The starting design is a 91-residue minibinder that lays several strands and its third helix against a largely hydrophobic surface of its target, a DUF4166 domain-containing protein. All structures here are predicted, and every binding outcome is inferred from them rather than measured.

Target sequence: MRGMTRDESLFPALLGPAWAGLAAPVRRAHGGRGSIALRGQADVVGTDSRAARLLRQLLGVPAPGPAQPLTVEIERDGDGERWTRRFAHGRMRSRLSAGPDRRLHERLGPVLLRFRLEADGGAIHWHLLGARLLGLPLPRRWLGHVLACSGAEGDRYAFTVEASLPGIGRWIGYRGTLEVDDGA

Starting design: MSAIFLLGGAFEEFLEAVKKRDKKLYEEIEKKRKGGDVSLIIVSKKEGAIFGFNKDNKEIFVIKAKSEEDLEKKAEVLKEAYKEIVEAANR

Structure prediction before any mutation:
Amino acid sequence: MRGMTRDESLFPALLGPAWAGLAAPVRRAHGGRGSIALRGQADVVGTDSRAARLLRQLLGVPAPGPAQPLTVEIERDGDGERWTRRFAHGRMRSRLSAGPDRRLHERLGPVLLRFRLEADGGAIHWHLLGARLLGLPLPRRWLGHVLACSGAEGDRYAFTVEASLPGIGRWIGYRGTLEVDDGA
Amino acid sequence: MSAIFLLGGAFEEFLEAVKKRDKKLYEEIEKKRKGGDVSLIIVSKKEGAIFGFNKDNKEIFVIKAKSEEDLEKKAEVLKEAYKEIVEAANR
């Protein structure tokens, strides 16, 4: 686990020279000092099946519906970032850190996700490379798909997340915009 | 304890691993699945139950736990069985 300074926060370090091309709200969200909060709303979608509902319940994401309140708290420390995504009736907590080969690791409960980050069009695109469940790497053929994008709409942080699993399809998707709290 | 087990195509191997650890739980799953295949197992603390779904998202079995302790005991068996099949699938 690499320690972080102000000039070496997680996302700038992982993105390198490409960091400078990101939209201002994205840089404020991911490159600022210390802890930060993003506030706004999300439209939540997903298949309406028992499996999908159970998965959403486990992660603390509410049932599908438009314009649901969302707060994202990002706490930065020497080992990376702790994210708390708060919906009206639940929360998702994860720990983000740098892994080998300048990959982003996100630990969400018993799941460890590995991503490659790509800066394009002012946004950060998150490309899923693999997952570990209960500390064990899953075979590639068992993995579903995750699409994630962190961008901007005007002066607001804009995000899109979709996750699918074989057989279930898209069990969760959420998208929206967030005001970036500049920390004052 | 809430948990998710993605089985891929290894449900029969998973059942054998469960049988080695808890024959009673194995028999309960075997009876309820009625020959159906399962690709996803969800342990839900909120529901107090263990759910099995096939690759087409159909519910194949539900095991209601008698108590929170019963759910946790069963979940630990499933976790250990799962570790075995994942290790096997990665060889």

Binder residues S2, I4, I42, F51 and F53 cover the target helix bearing R50, A51, L54, L55 and L58. Nearby, binder L40 and N57 meet target I168, N57 hydrogen-bonds to target S49, and binder E59 forms a salt bridge with target R50. The binder's third helix, notably Y82 and V86, rests on a patch formed by target L133, L134, L136, L138 and W142. Each trial mutates the parent, the best design so far, and is compared with it. Mutations always refer to the binder.

## Trial 1: G9Y+E87Y

Relative to the parent, G9Y+E87Y is predicted to strongly disfavor complex formation. Binder Y9 only grazes target W142, while Y87 lies against target L136 as the glutamate did. Two large rings thus add little contact, although this does not explain so large a loss or show which is responsible.

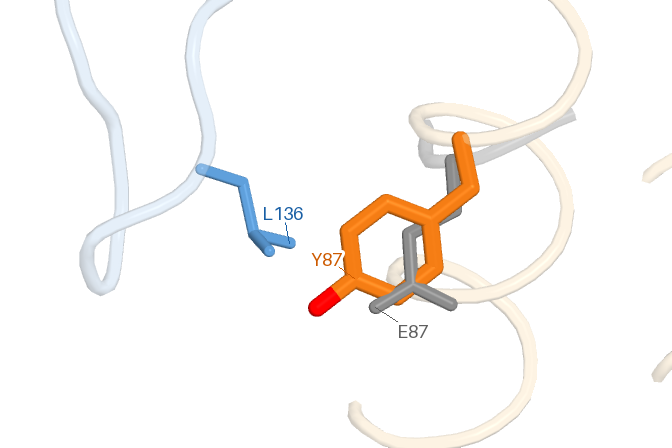
E87Y beside target L136, with the old side chain in gray, the new one in orange and the target residue in blue. Throughout, dashed lines are the polar contacts of just the one model drawn; some don't hold up in repeat predictions, and the text doesn't count them.

## Trial 2: L7P

With L7P, the binder is predicted to bind less readily. The proline sits against target W142, but its strand neighbors I4, F5 and L6 lose their contacts with target L55, L134 and L165, respectively. Proline restricts the backbone and lacks an amide hydrogen, so it probably distorts the first strand.

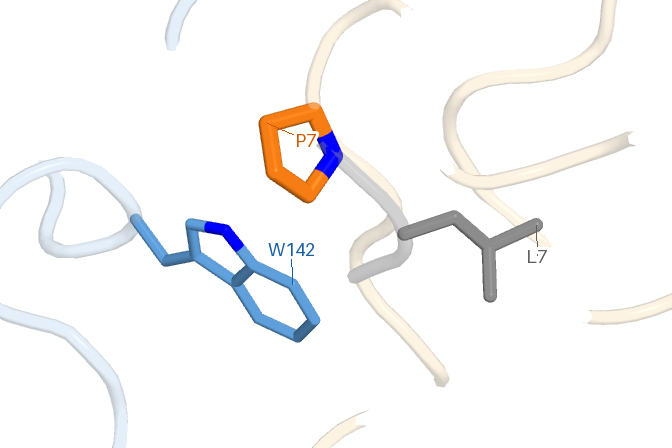
L7P near target W142, with the old binder superposed on the new pose.

## Trial 3: F51D+D56H

Once F51D+D56H is made, the binder is expected to grip the target more loosely. Binder F51 covers target R50 and L54, whereas the aspartate makes no stable contact. Binder H56 reaches target R50, but this plausibly fails to make up for removing an aromatic ring from the target helix.

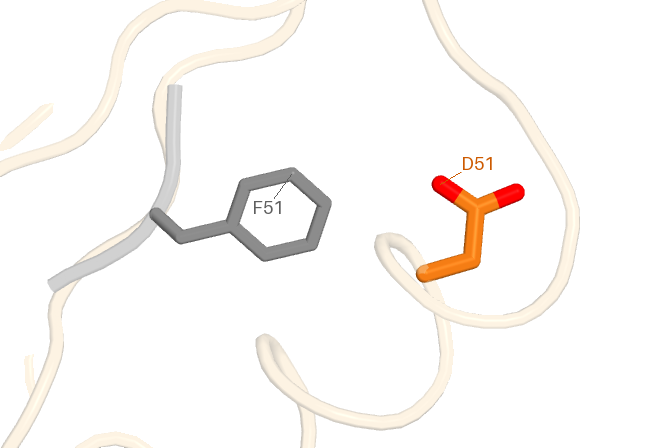
F51D, with the old binder superposed on the new pose and no target residue close enough to show.

## Trial 4: E59D

In the prediction, E59D leaves complex formation essentially unaffected. The shorter side chain keeps the salt bridge with target R50, suggesting that either acid can serve in this loop. The parent retains E59.

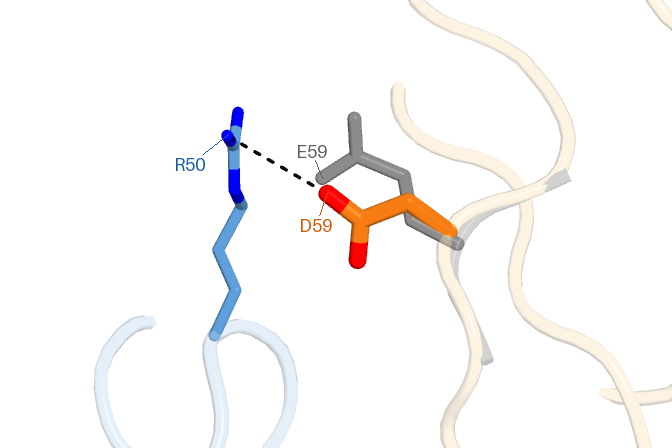
E59D beside target R50.

## Trial 5: E87A

Carrying E87A, the binder is predicted to bind much as before. Alanine gives up the contact with target L136, so the glutamate's packing there appears to contribute little. The mutation is not kept.

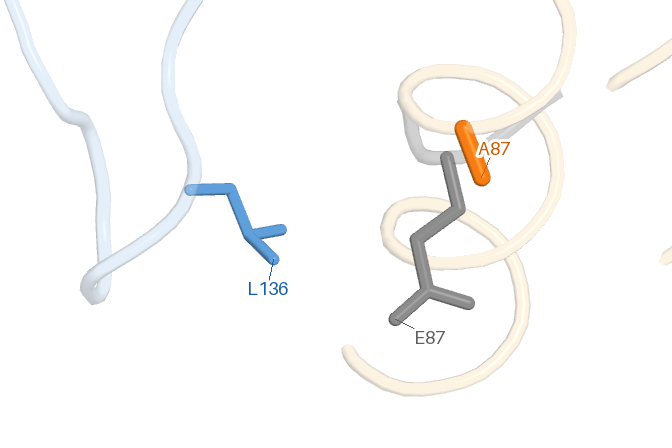
E87A near target L136.

## Trial 6: K83Y

K83Y loosens the binder's predicted grip. The tyrosine keeps the lysine's contact with target L136 and adds target L134, but binder F5 loses its own contact with that leucine. The ring may compete for surface that the binder already uses.

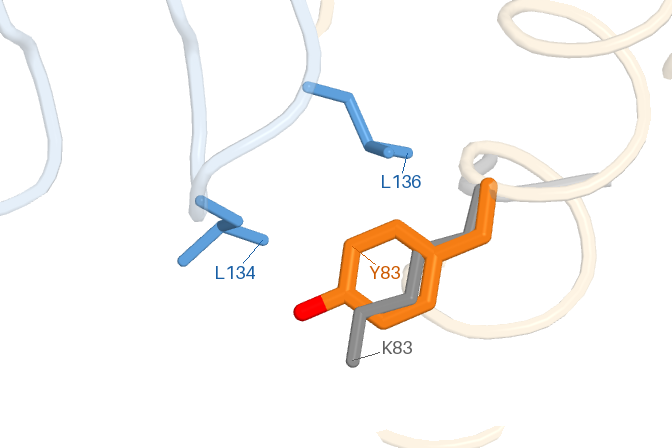
K83Y with target L134 and L136.

## Trial 7: S2L+N90Y

S2L+N90Y is computed to disfavor complex formation strongly. Binder Y90 preserves the hydrogen bond to the backbone of target P137, adds one to target L138, and lies along target P137 to P139. However, binder L2 scarcely reaches target L58, and the first strand loses the same three contacts as with L7P. That rearrangement may outweigh the local gains, though neither mutation is tested alone.

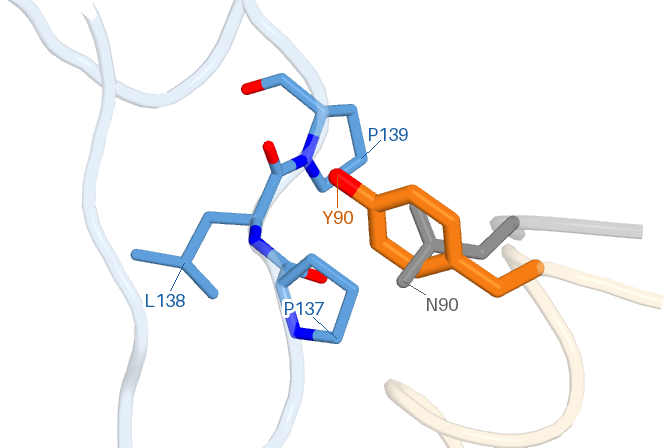
N90Y with target P137, L138 and P139.

## Trial 8: G8F

With G8F, the binder is predicted to bind more readily. Where glycine only brushes target W142, phenylalanine packs against target W142 and P166, and its backbone hydrogen-bonds to the tryptophan. The ring probably buries nonpolar surface, while replacing glycine may also steady the strand. This design becomes the parent.

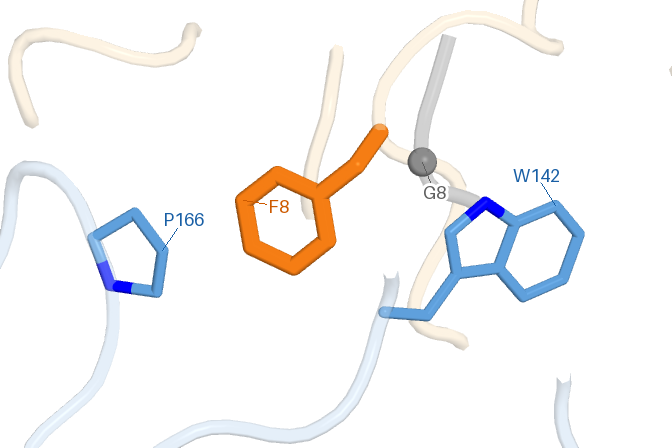
G8F with target W142 and P166.

## Trial 9: I4F+G9D

Once I4F+G9D is made, the binder is expected to grip more tightly than the parent. Position 4 exchanges target L55 for target P110 and L134, and binder F5 takes up the contact with target L55. Binder D9, replacing a glycine with no stable contact, forms a salt bridge with target R141 and a hydrogen bond to target W142. Both the aromatic packing and the charge pairing may help, and the two mutations are carried forward together.

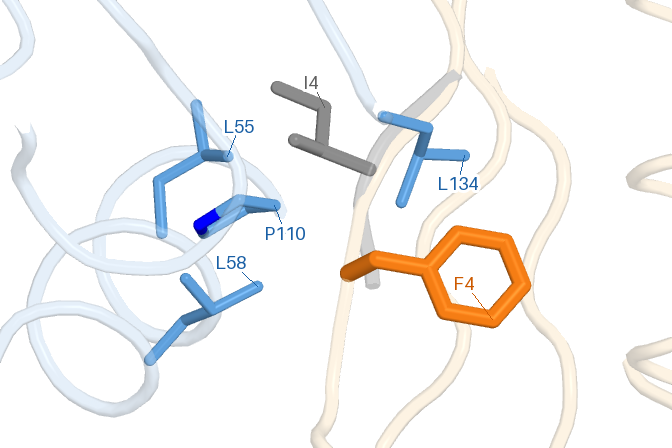
I4F among target L55, L58, P110 and L134.

## Trial 10: N57S+I60V

Relative to the parent, N57S+I60V is predicted to greatly disfavor complex formation. Serine loses both the hydrogen bond to target S49 and the packing against target I168. Binder V60 gains a contact with target R50, and binder F4 changes partners, suggesting a shifted pose. The asparagine may anchor this edge of the interface, but its role is not isolated.

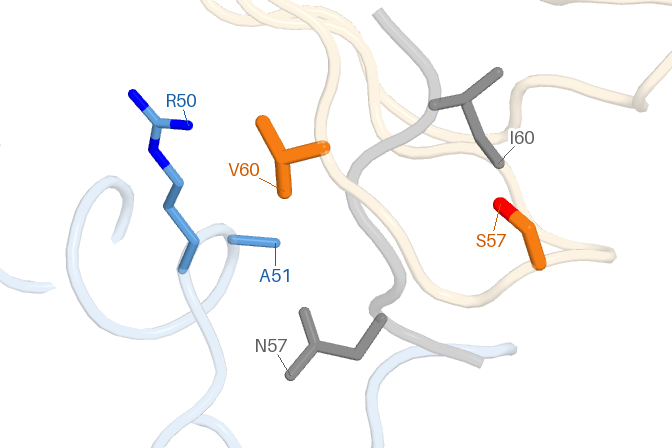
N57S+I60V near target R50 and A51, with the old binder superposed on the new pose.

## Trial 11: N54D

The N54D binder is predicted to bind about as readily as before. Neither residue makes a stable contact with the target from this loop position, which probably explains why the added charge is tolerated. The parent is unchanged.

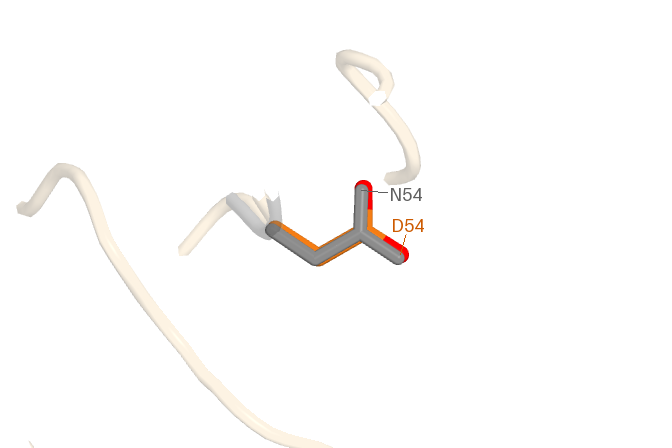
N54D, with no target residue close enough to show.

## Trial 12: K45P+Y82W+A89L

K45P+Y82W+A89L tightens the modelled grip. Binder W82 keeps the tyrosine's contacts with target L133, L136, L138 and W142 and also reaches target L134. Binder L89 offers target W142 a larger nonpolar side chain than alanine does, while position 45 has no stable contact before or after. Fuller coverage of the hydrophobic patch is a plausible cause, although no single mutation can be credited. All three pass into the parent.

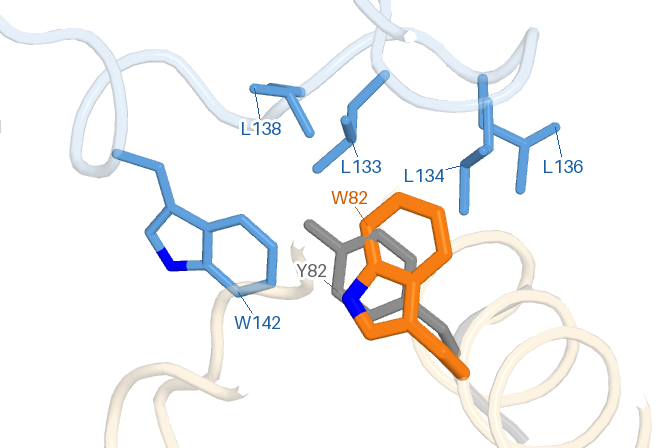
Y82W with target L133, L134, L136, L138 and W142.

## Trial 13: F5V+N90I

F5V+N90I is predicted to disfavor complex formation. In the parent, binder F5 spans target L55, P110, V111 and L133; valine only skims the last of these, and binder F4 loses its contacts too. Binder I90 stays against target P137, but its side chain cannot form the asparagine's hydrogen bond. Either loss could account for the result.

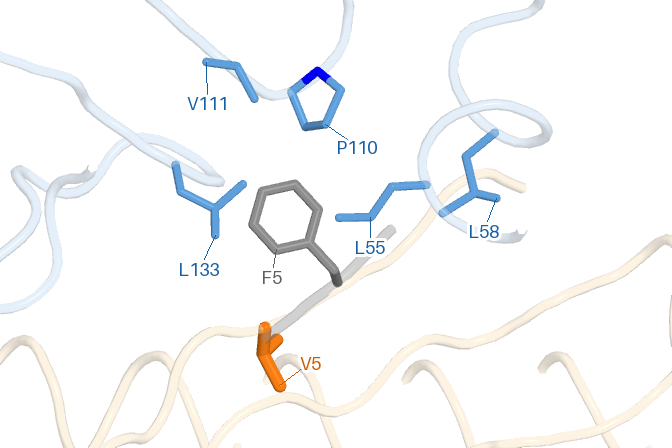
F5V among target L55, L58, P110, V111 and L133.

## Trial 14: L40Y

With L40Y, the binder is predicted to bind far less readily. Tyrosine keeps the contact with target I168 and adds target A51, but binder F5 loses target L55 and P110, and binder F4 trades target L134 for L55. The larger, more polar side chain probably fits poorly here and displaces the first strand.

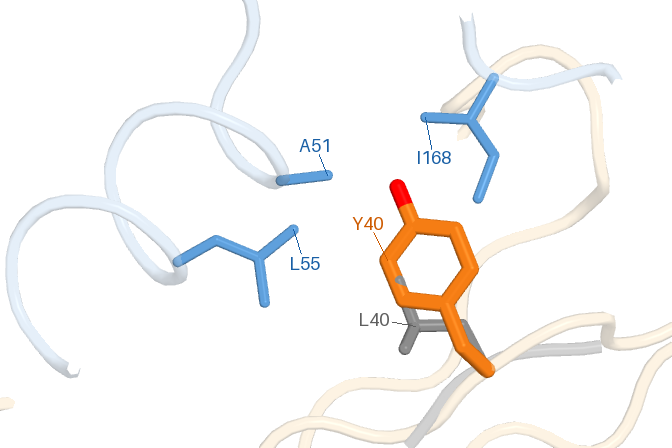
L40Y with target A51, L55 and I168.

## Trial 15: D9L+L40W

Once D9L+L40W is made, the expected grip is much looser. Binder L9 still touches target R141 and W142 but forfeits the salt bridge and hydrogen bond. Binder W40 extends beyond target I168 to A51 and L55, while binder I42 loses target A51 and binder N57 loses its bond to target S49. Crowding at position 40 would agree with L40Y, and the missing aspartate may add to the cost.

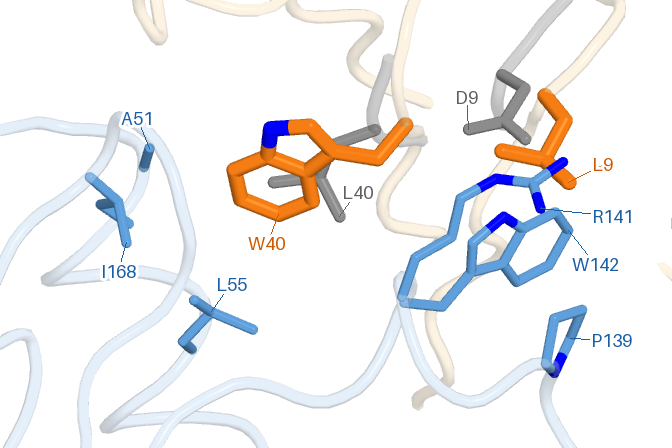
D9L+L40W with target A51, L55, P139, R141, W142 and I168.

## Trial 16: I42L+E87L+L89Q

Relative to the parent, I42L+E87L+L89Q is computed to disfavor complex formation. Binder L42 keeps target A51, L54 and L55, and binder L87 keeps target L136. Binder Q89, however, only brushes target R141 and W142, whereas leucine packs against the tryptophan. This is the most visible loss, although the altered branching at position 42 could also matter.

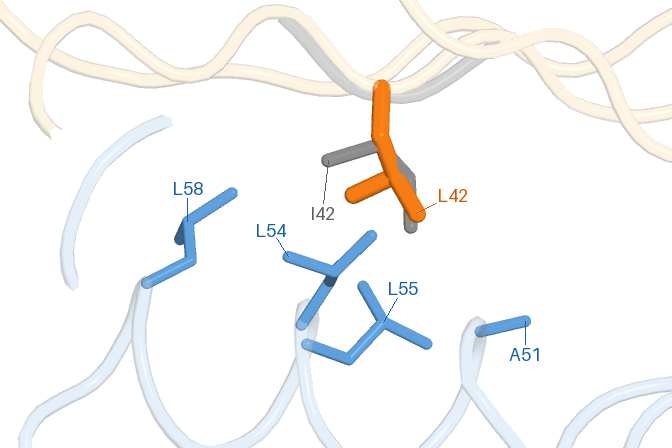
I42L with target A51, L54, L55 and L58.

## The resulting design and the target's preferences

The best design is that of trial 12, which carries I4F+G8F+G9D+K45P+Y82W+A89L. It is predicted to bind far better than the starting design, and its interface is modelled with confidence.

Final design: MSAFFLLFDAFEEFLEAVKKRDKKLYEEIEKKRKGGDVSLIIVSPKEGAIFGFNKDNKEIFVIKAKSEEDLEKKAEVLKEAWKEIVEALNR

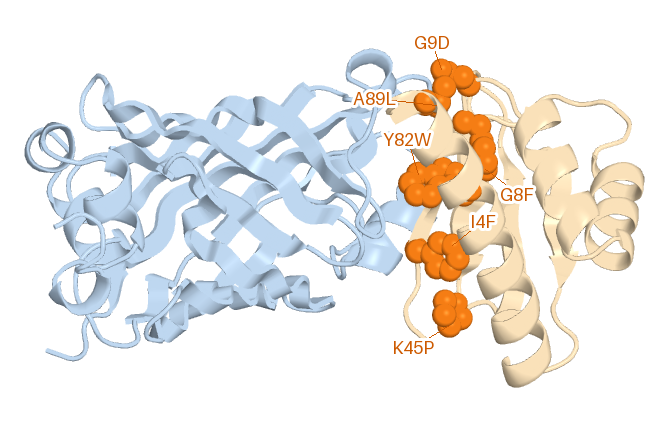
The final complex, with the target in pale blue, the binder in pale orange and the side chains that differ from the start as orange spheres.

The predictions favor broad hydrophobic coverage with a few well-placed polar groups. Phenylalanines at binder positions 4 and 5 cover the surface around target P110, while binder I42, F51 and F53 cover the target helix. Binder W82, V86 and L89 suit the patch around target L136 and W142. Phenylalanine at binder position 8 is the only gain demonstrated by a single mutation, although its direct contacts do not persist in the final model. The favored polar residues are binder D9 facing target R141 and W142, binder N57 facing target S49, and binder N90 facing the backbone of target P137, though the evidence for each comes from combined mutations.

The predictions argue against proline at binder position 7, tyrosine at 83 and bulky aromatics at 40, where leucine fits better. Designs that shrink binder F5 or put polar residues at 51 or 89 also fare worse, whereas N54D, E59D and E87A are tolerated. Above all, the models suggest that extra contacts at one position are no guarantee of improvement, and that a larger side chain must be judged by what happens to the packing around it.